Biochemist: The target is an N-acetyltransferase from Eubacteriales: MEVKHESDIFYIGKNKEDYQTKVTYTFFRDDVIVIKETRSKKEYRGQGQAKKVLAAVIEWAREKDMKILPECPYASKVMRENDDYTDMIFSDGKNESSE

The starting antibody Fv, with heavy (HC) and light (LC) chains each numbered sequentially, is: VH: QVQLQQSGAELARPGASVKLSCKATGYTLTYQEMQWVKQRPGQGMEWIGAIHPRYDYTRYTQKFKGKATLTADKSSSTAFMQLRSLASEDSAVYYCARQEITSPDSSRWYWGQGTTLTVSS VL: QAVVTQESALTTSPGETVTLTCRSSTGAVGTGQRVNWVQEKPDHLFTGLIGGKLNRLPGVPARFSGSLIGDKAALTITGAQTEDEAIYFCALFYGDPRVFGGGTKLTVL

Predicted complex (target, then binder):
Amino acid sequence: MEVKHESDIFYIGKNKEDYQTKVTYTFFRDDVIVIKETRSKKEYRGQGQAKKVLAAVIEWAREKDMKILPECPYASKVMRENDDYTDMIFSDGKNESSE
Amino acid sequence: QVQLQQSGAELARPGASVKLSCKATGYTLTYQEMQWVKQRPGQGMEWIGAIHPRYDYTRYTQKFKGKATLTADKSSSTAFMQLRSLASEDSAVYYCARQEITSPDSSRWYWGQGTTLTVSS
Amino acid sequence: QAVVTQESALTTSPGETVTLTCRSSTGAVGTGQRVNWVQEKPDHLFTGLIGGKLNRLPGVPARFSGSLIGDKAALTITGAQTEDEAIYFCALFYGDPRVFGGGTKLTVL
Repeated sequence: MEVKHESDIFYIGKNKEDYQTKVTYTFFRDDVIVIKETRSKKEYRGQGQAKKVLAAVIEWAREKDMKILPECPYASKVMRENDDYTDMIFSDGKNESSE
Repeated sequence: QVQLQQSGAELARPGASVKLSCKATGYTLTYQEMQWVKQRPGQGMEWIGAIHPRYDYTRYTQKFKGKATLTADKSSSTAFMQLRSLASEDSAVYYCARQEITSPDSSRWYWGQGTTLTVSS
Repeated sequence: QAVVTQESALTTSPGETVTLTCRSSTGAVGTGQRVNWVQEKPDHLFTGLIGGKLNRLPGVPARFSGSLIGDKAALTITGAQTEDEAIYFCALFYGDPRVFGGGTKLTVL
């Protein structure tokens, strides 16, 4: 199934209103997104769709030179347990010195 | 329609502190950064720092660390900047600004009307 | 400590094409840089023109375009109009913080 991207949502399904599985996000800042929610409708759970949609979000973020703050528990778990994704986690929630 | 309404002009003495405000309407304050900029005549614009109220995250240009403190009150949708140990070089117009980001490749800026701070003895 | 440098002033005439530039002290402005261009008109009226990937922002006249020229970011006004007389700031940010240039005063005579 093809993962689609519209506005603030990545999903598998007919459209963003008639989705099977979705991942939603917002911008924390112009180079950091927050993954807010990962959701699969009941009949589509257990099919690996959430992992596939999340992988698309991460690849898009990497392509755009962004990092991810995984507020969603599912996204947090997957990203922390996968060595390929740990570099994408935005880990600094404190003041940053600038030059 | 998005609006950033800043507090009125301030007159202060050297060594004092001042707290400037920026009230956001038309947007929830919690999901994007509020940024602060200083403009002096002939000096261009200087980015002071930003606050993200939801994550209690602040960042500052090195020049302004220790000079400026950014806070926010989510319930009133208001961001604040306190400037301490005021000196004549702090006389400027201070702007709050919010970047609405719809994609990594597209954003829109909303600016407050500015607050003039005059520091004189 | 990054410094962003712009021309201090430029003069053009209605109908002419003018290009303003924006140079970083830290190196060439590359394709991965996020560059913003902002117009200031009298009474501190700020309008965003060019977004982070050199795209024209919604509502901005088509005569404004952002680009990279050599190692600099550029704002080109094709067919300048008298209302384009303003101060133009670039801001460069990649990996934070955002750094503004000193501004270019554009005069349209």

Structural biologist: All the structures and binding effects here come from computation, not measurement.

Biochemist: Would you call HC H52→N with HC R54→G beneficial, detrimental or neutral?

Structural biologist: Neutral, by prediction. HC N52 keeps the histidine's contact with target F28 and adds a hydrogen bond to its backbone. Glycine gives up the arginine's salt bridge to target E71, while another forms between LC D96 and target R29. These changes may cancel. The starting design remains the template, the best so far, on which each variant is built.

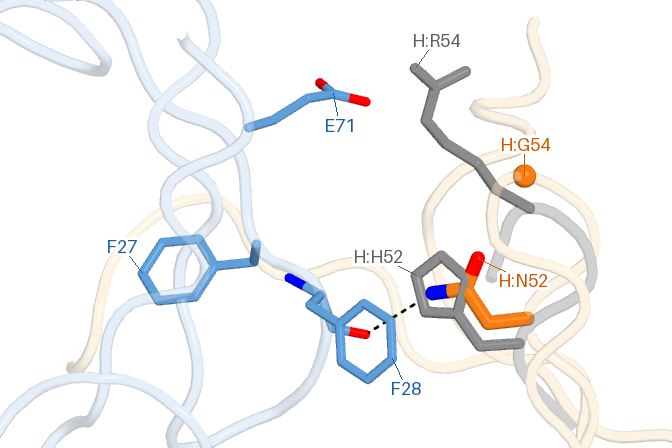
HC H52→N and HC R54→G, with old side chains in gray, new ones in orange, and target F27, F28 and E71 in blue. The close-ups each come from a single predicted structure, whose polar contacts are dashed; some don't hold up in repeat predictions, and the text doesn't count them.

Biochemist: How does LC Y94→F stack up against the template?

Structural biologist: Roughly level in predicted binding. The tyrosine only grazes target D65, and phenylalanine makes no lasting contact, so the hydroxyl seems dispensable. HC E33 also loses its contact with target R29, at no evident cost.

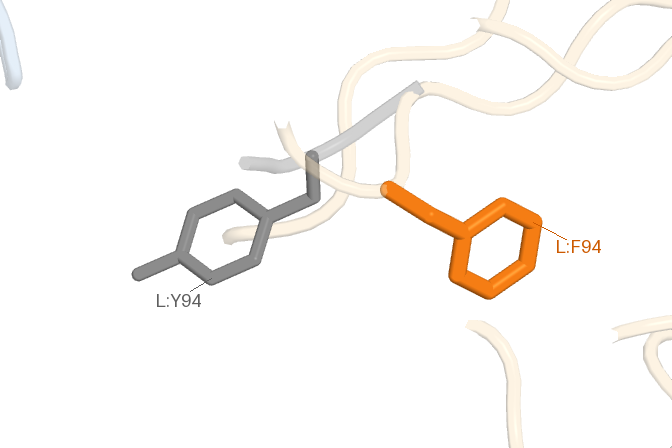
LC Y94→F, with the old binder laid onto the new pose.

Biochemist: Does HC E33→D with LC R34→L reduce binding?

Structural biologist: Yes, it is predicted to. In the template, HC E33 rests against target R29, while LC R34 touches target D31 and hydrogen-bonds to the backbone of target D30 and K64. Leucine's side chain cannot donate those bonds, a plausible cost, but the variant has no reliable pose and the substitutions cannot be separated.

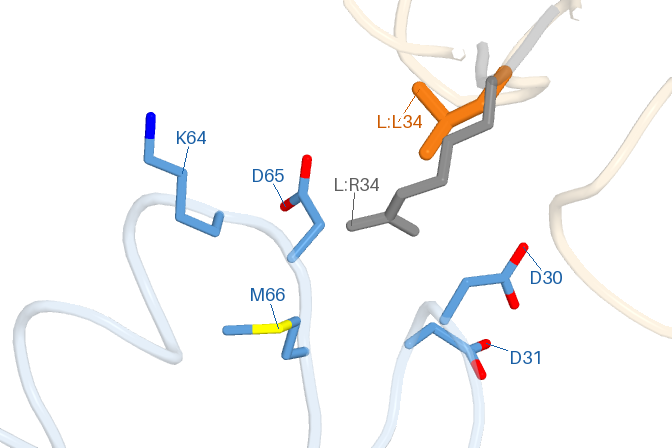
LC R34→L laid onto the earlier pose, near target D30, D31 and K64.

Biochemist: Which label fits HC P104→L with LC R34→K?

Structural biologist: Neutral, as modelled. Leucine sits against target F27, W60, K64 and M66 just as proline does, so this largely hydrophobic patch appears to accept either. Lysine merely brushes target D30, without the arginine's backbone bonds. HC E33 also leaves target R29, and HC D105 loses its salt bridge to target K64. The contacts don't explain why those losses are tolerated.

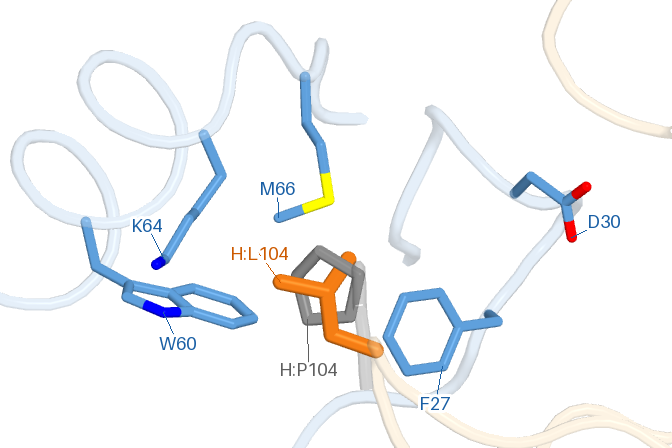
HC P104→L among target F27, W60, K64 and M66.

Biochemist: Where does HC Q99→D stand relative to the template?

Structural biologist: About even in the prediction. Glutamine scarcely reaches target D30, and the shorter aspartate has no stable contact, perhaps staying far enough away to avoid repulsion. Elsewhere, HC R59 settles against target R29.

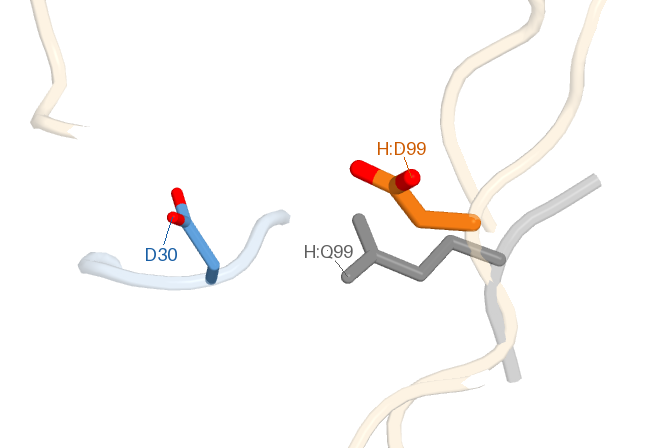
HC Q99→D near target D30.

Biochemist: Does HC H52→K with HC P104→E weaken binding?

Structural biologist: Yes, predicted binding falls. The template's HC H52 lies against target F28, and HC P104 occupies the patch around target F27 and W60. Putting charges against these aromatic surfaces is probably costly, although the variant cannot be placed with confidence and either substitution could be responsible.

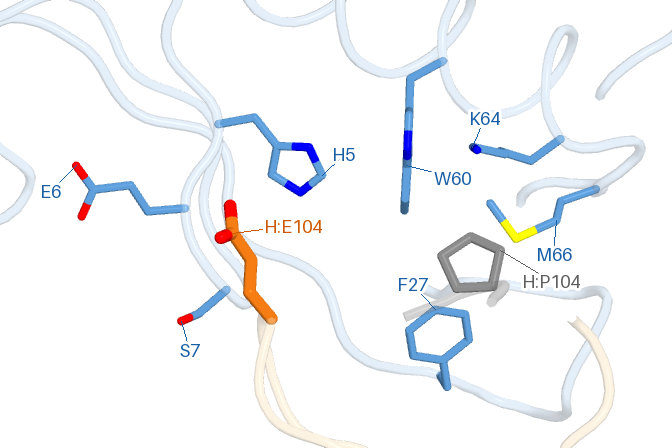
HC P104→E laid onto the earlier pose, near target F27, W60, K64 and M66.

Biochemist: Is HC I101→L with LC Y94→K helpful, harmful or neutral?

Structural biologist: It is computed to be neutral. Leucine preserves the isoleucine's packing against target F27, R29 and D30, suggesting that either aliphatic shape fits. LC position 94 stays peripheral, skimming target D31 instead of D65. The contact between HC E33 and target R29 disappears again.

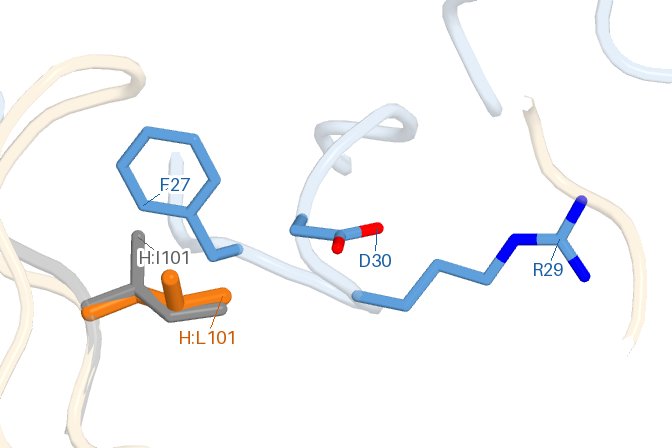
HC I101→L beside target F27, R29 and D30.

Biochemist: How does LC F93→L compare with the template?

Structural biologist: It comes out ahead in predicted binding. Phenylalanine presses against target D30, whereas leucine hardly reaches it. Less contact doesn't itself explain a gain, but removing a bulky ring may leave that carboxylate more room for its polar partners. This variant becomes the template.

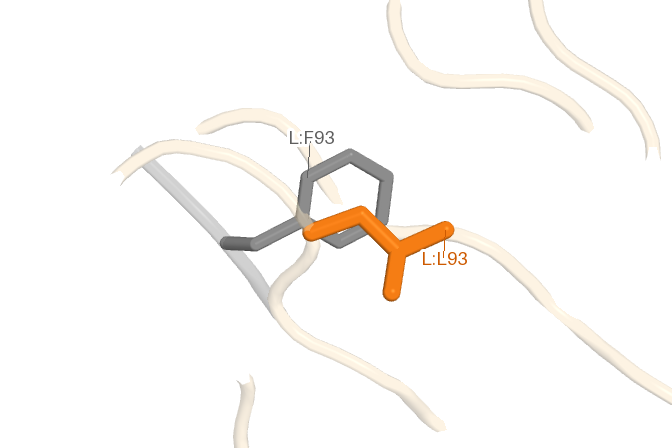
LC F93→L, with the old binder laid onto the new pose.

Biochemist: Does HC T102→K with HC D105→Y reduce binding?

Structural biologist: Yes, according to the model. Before and after, HC position 102 only grazes target F27, and HC position 105 only grazes target K64. The binder shifts, however: HC D56 and T58 gain hydrogen bonds around target N95 and E96, while HC Y31 comes away from target K36. The local contacts offer no clear cause.

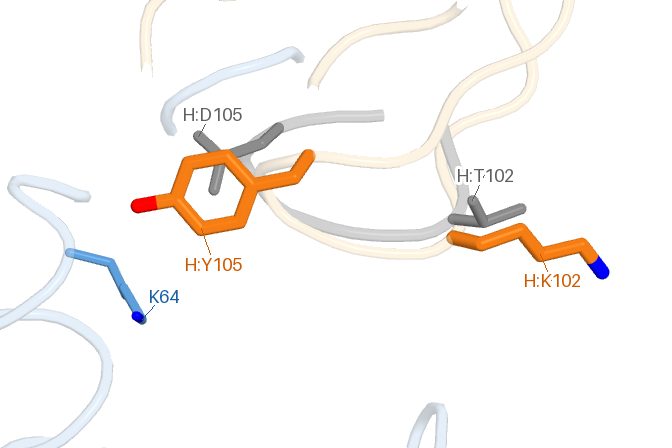
HC D105→Y and HC T102→K, with target K64.

Biochemist: How would you classify HC Y57→S with LC R98→P?

Structural biologist: Detrimental, by prediction. In the template, HC Y57 lies against target F28, F90 and D92 and hydrogen-bonds to target R29 and E96, while LC R98 forms a salt bridge with target D30. Serine lacks the ring's broad surface, and proline removes the charge and constrains the loop. Either could matter, and no dependable pose emerges.

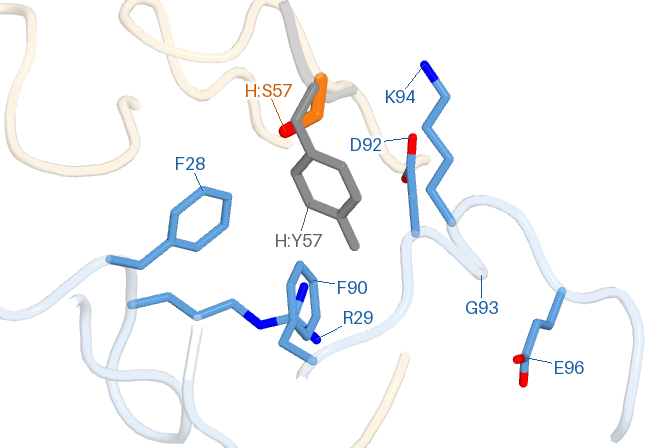
HC Y57→S near target F28, R29, F90, D92 and E96.

Biochemist: How does HC R54→G with LC P97→V fare against the template?

Structural biologist: It is predicted to bind better. HC R54 pairs with target E71 but also sits near the positive target K36, and glycine removes both interactions. LC position 97 has no steady contact either way. The pose shifts: HC Y55 gains a hydrogen bond to target K36 as HC Y31 leaves it, and LC R34 gains packing against target D30 and D31.

Relief of repulsion may help, but HC R54→G is neutral alongside HC H52→N, so it cannot take sole credit. Both substitutions enter the template.

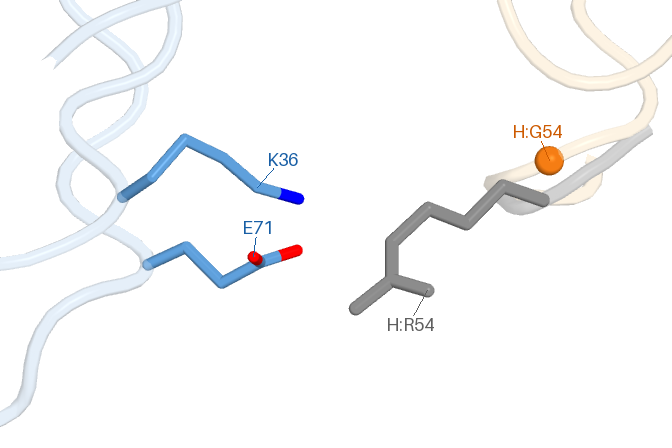
HC R54→G near target K36 and E71.

Biochemist: Does HC H52→N with HC Q99→R lower binding?

Structural biologist: Yes, the predicted drop is large. Asparagine again adds a bond to the backbone of target F28, and arginine turns the glutamine's packing against target D30 into a salt bridge. But the binder moves, HC I101 loses target R29 and D30, and LC R34 loses its packing against target D30. Since HC H52→N is tolerated in the earlier pair, I suspect the long arginine crowds this site.

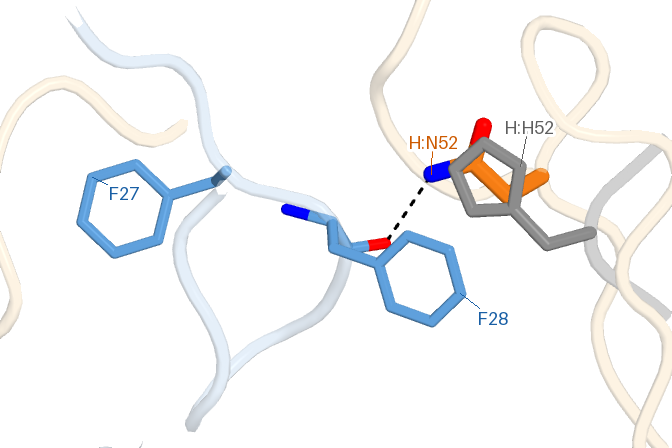
HC H52→N beside target F27 and F28.

Biochemist: Beneficial, detrimental or neutral for LC G32→S?

Structural biologist: Neutral in the model. Glycine and serine both make only glancing contact with target D65, so the added hydroxyl seems to find little to do. The template keeps glycine.

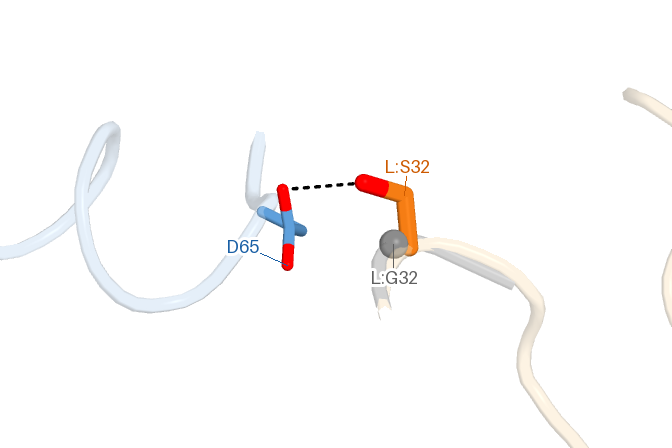
LC G32→S near target D65.

Biochemist: How does HC Y55→F with HC T58→E stack up?

Structural biologist: Far behind the template in predicted binding. Phenylalanine still meets target F28 and E71, but loses the tyrosine's hydrogen bonds to target K36 and E71 and its contact with target V34. At HC position 58, the backbone hydrogen bond to target N95 goes too. A hydroxyl suits that charged lysine and glutamate pair, though its contribution isn't isolated here.

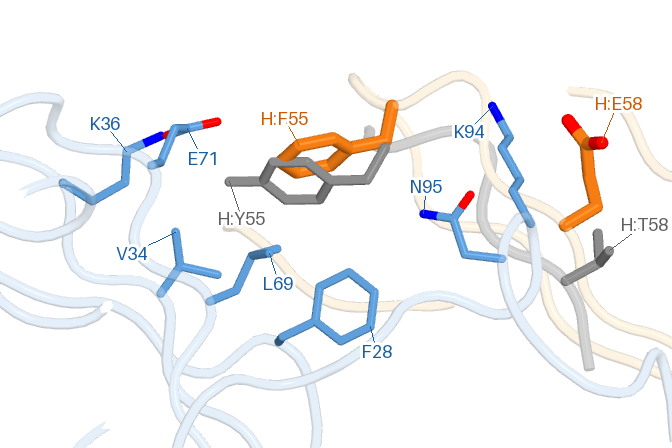
HC Y55→F and HC T58→E, with target F28, V34, K36, E71 and N95.

Biochemist: Does HC E33→R with LC R34→D reduce binding?

Structural biologist: Yes, sharply, in the prediction. The template's HC E33 lies against target R29, and LC R34 bonds to the backbone of target D30, K64 and D65. Reversing both charges would put arginine beside arginine, and aspartate among acidic side chains and carbonyls. Repulsion is a reasonable inference, but there is no trustworthy pose to confirm it.

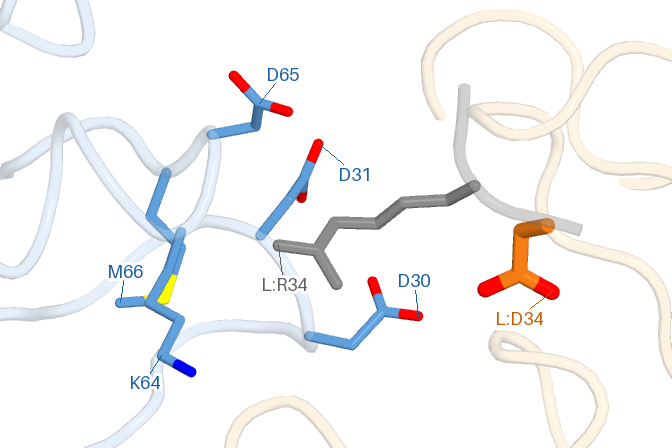
LC R34→D near target D30, D31, K64 and D65.

Biochemist: What label does LC V35→P get?

Structural biologist: Detrimental, as computed. Neither residue holds a target contact, yet neighbouring LC R34 loses its bond to the backbone of target K64. LC K53 bonds there instead and gives up its salt bridge to target D65. Proline may distort the backbone that positions the arginine.

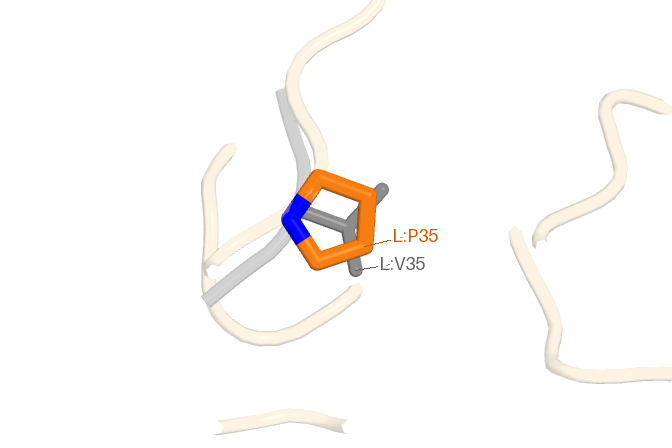
A close-up of LC V35→P.

Biochemist: Where does LC G30→T with LC K53→M land against the template?

Structural biologist: Ahead of it, by prediction. LC position 30 makes no lasting contact before or after. Methionine trades the lysine's salt bridge with target D65 for packing against target K64, whose long hydrocarbon stem may suit an uncharged neighbour. Meanwhile, LC R34 loses contact with target D31, and LC G95 loses a backbone hydrogen bond to target R29. The credit cannot be divided, and both substitutions are carried forward.

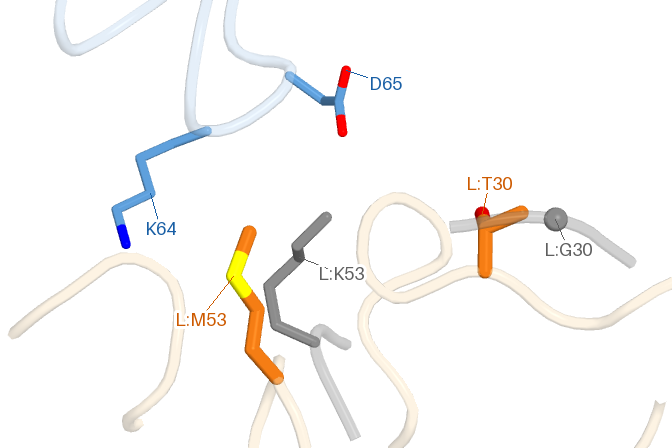
LC K53→M and LC G30→T, with target K64 and D65.

Biochemist: Does HC H52→L with HC I101→N weaken binding?

Structural biologist: Yes, the modelled loss is large. Leucine keeps the contact with target F28, but asparagine holds only target F27, losing R29 and D30. HC Y55 also leaves target L69, HC Y57 leaves target F90, and the salt bridge from LC D96 to target R29 breaks. New contacts from LC T31 to target D65 and LC R34 to target D31 apparently don't compensate. With leucine tolerated at HC position 101, lost hydrophobic packing there is plausible, though HC H52→L may contribute.

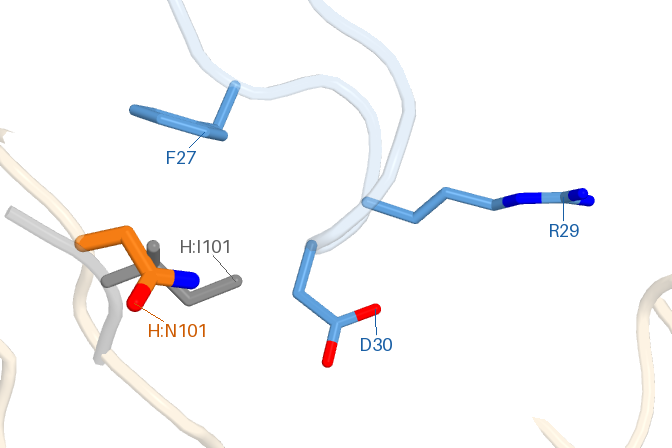
HC I101→N beside target F27, R29 and D30.

Biochemist: Which design is best overall?

Structural biologist: The one carrying HC R54→G with LC G30→T, K53→M, F93→L and P97→V. It is predicted to bind far better than the start, with moderate confidence in its interface. Its sequence is: VH: QVQLQQSGAELARPGASVKLSCKATGYTLTYQEMQWVKQRPGQGMEWIGAIHPGYDYTRYTQKFKGKATLTADKSSSTAFMQLRSLASEDSAVYYCARQEITSPDSSRWYWGQGTTLTVSS VL: QAVVTQESALTTSPGETVTLTCRSSTGAVTTGQRVNWVQEKPDHLFTGLIGGMLNRLPGVPARFSGSLIGDKAALTITGAQTEDEAIYFCALLYGDVRVFGGGTKLTVL

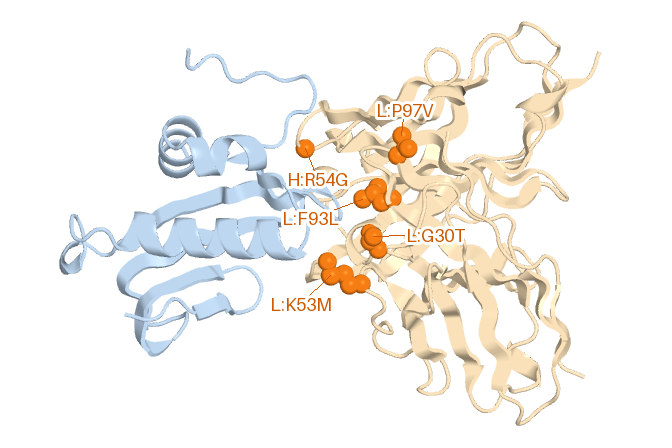
The final complex, with the target in pale blue, the binder in pale orange and side chains that differ from the start as orange spheres.

Biochemist: So what does this target want from a binder?

Structural biologist: The predictions favor a close fit around target F27 through D30. That means tyrosines at HC 55 and 57, whose rings join HC H52 against target F28 while they hydrogen-bond to target K36, E71 and R29. They also favor nonpolar side chains around target F27: isoleucine or leucine at HC 101, and proline or leucine at HC 104, reaching target W60 and M66.

Charge should be complementary, with LC R98 pairing with target D30, LC D96 with target R29, and a positive residue at LC 34 facing the target's acidic loops. Leucine is preferred to phenylalanine at LC 93. Glycine at HC 54 and methionine at LC 53 are favored too, though only as parts of pairs.

The predictions argue against proline at LC 35. On paired evidence, they also discourage charges on the aromatic surfaces, reversed charges at HC 33 and LC 34, a polar residue at HC 101, and trimming either tyrosine. Arginine at HC 99 looks risky as well, since a new salt bridge may not repay the packing lost around it.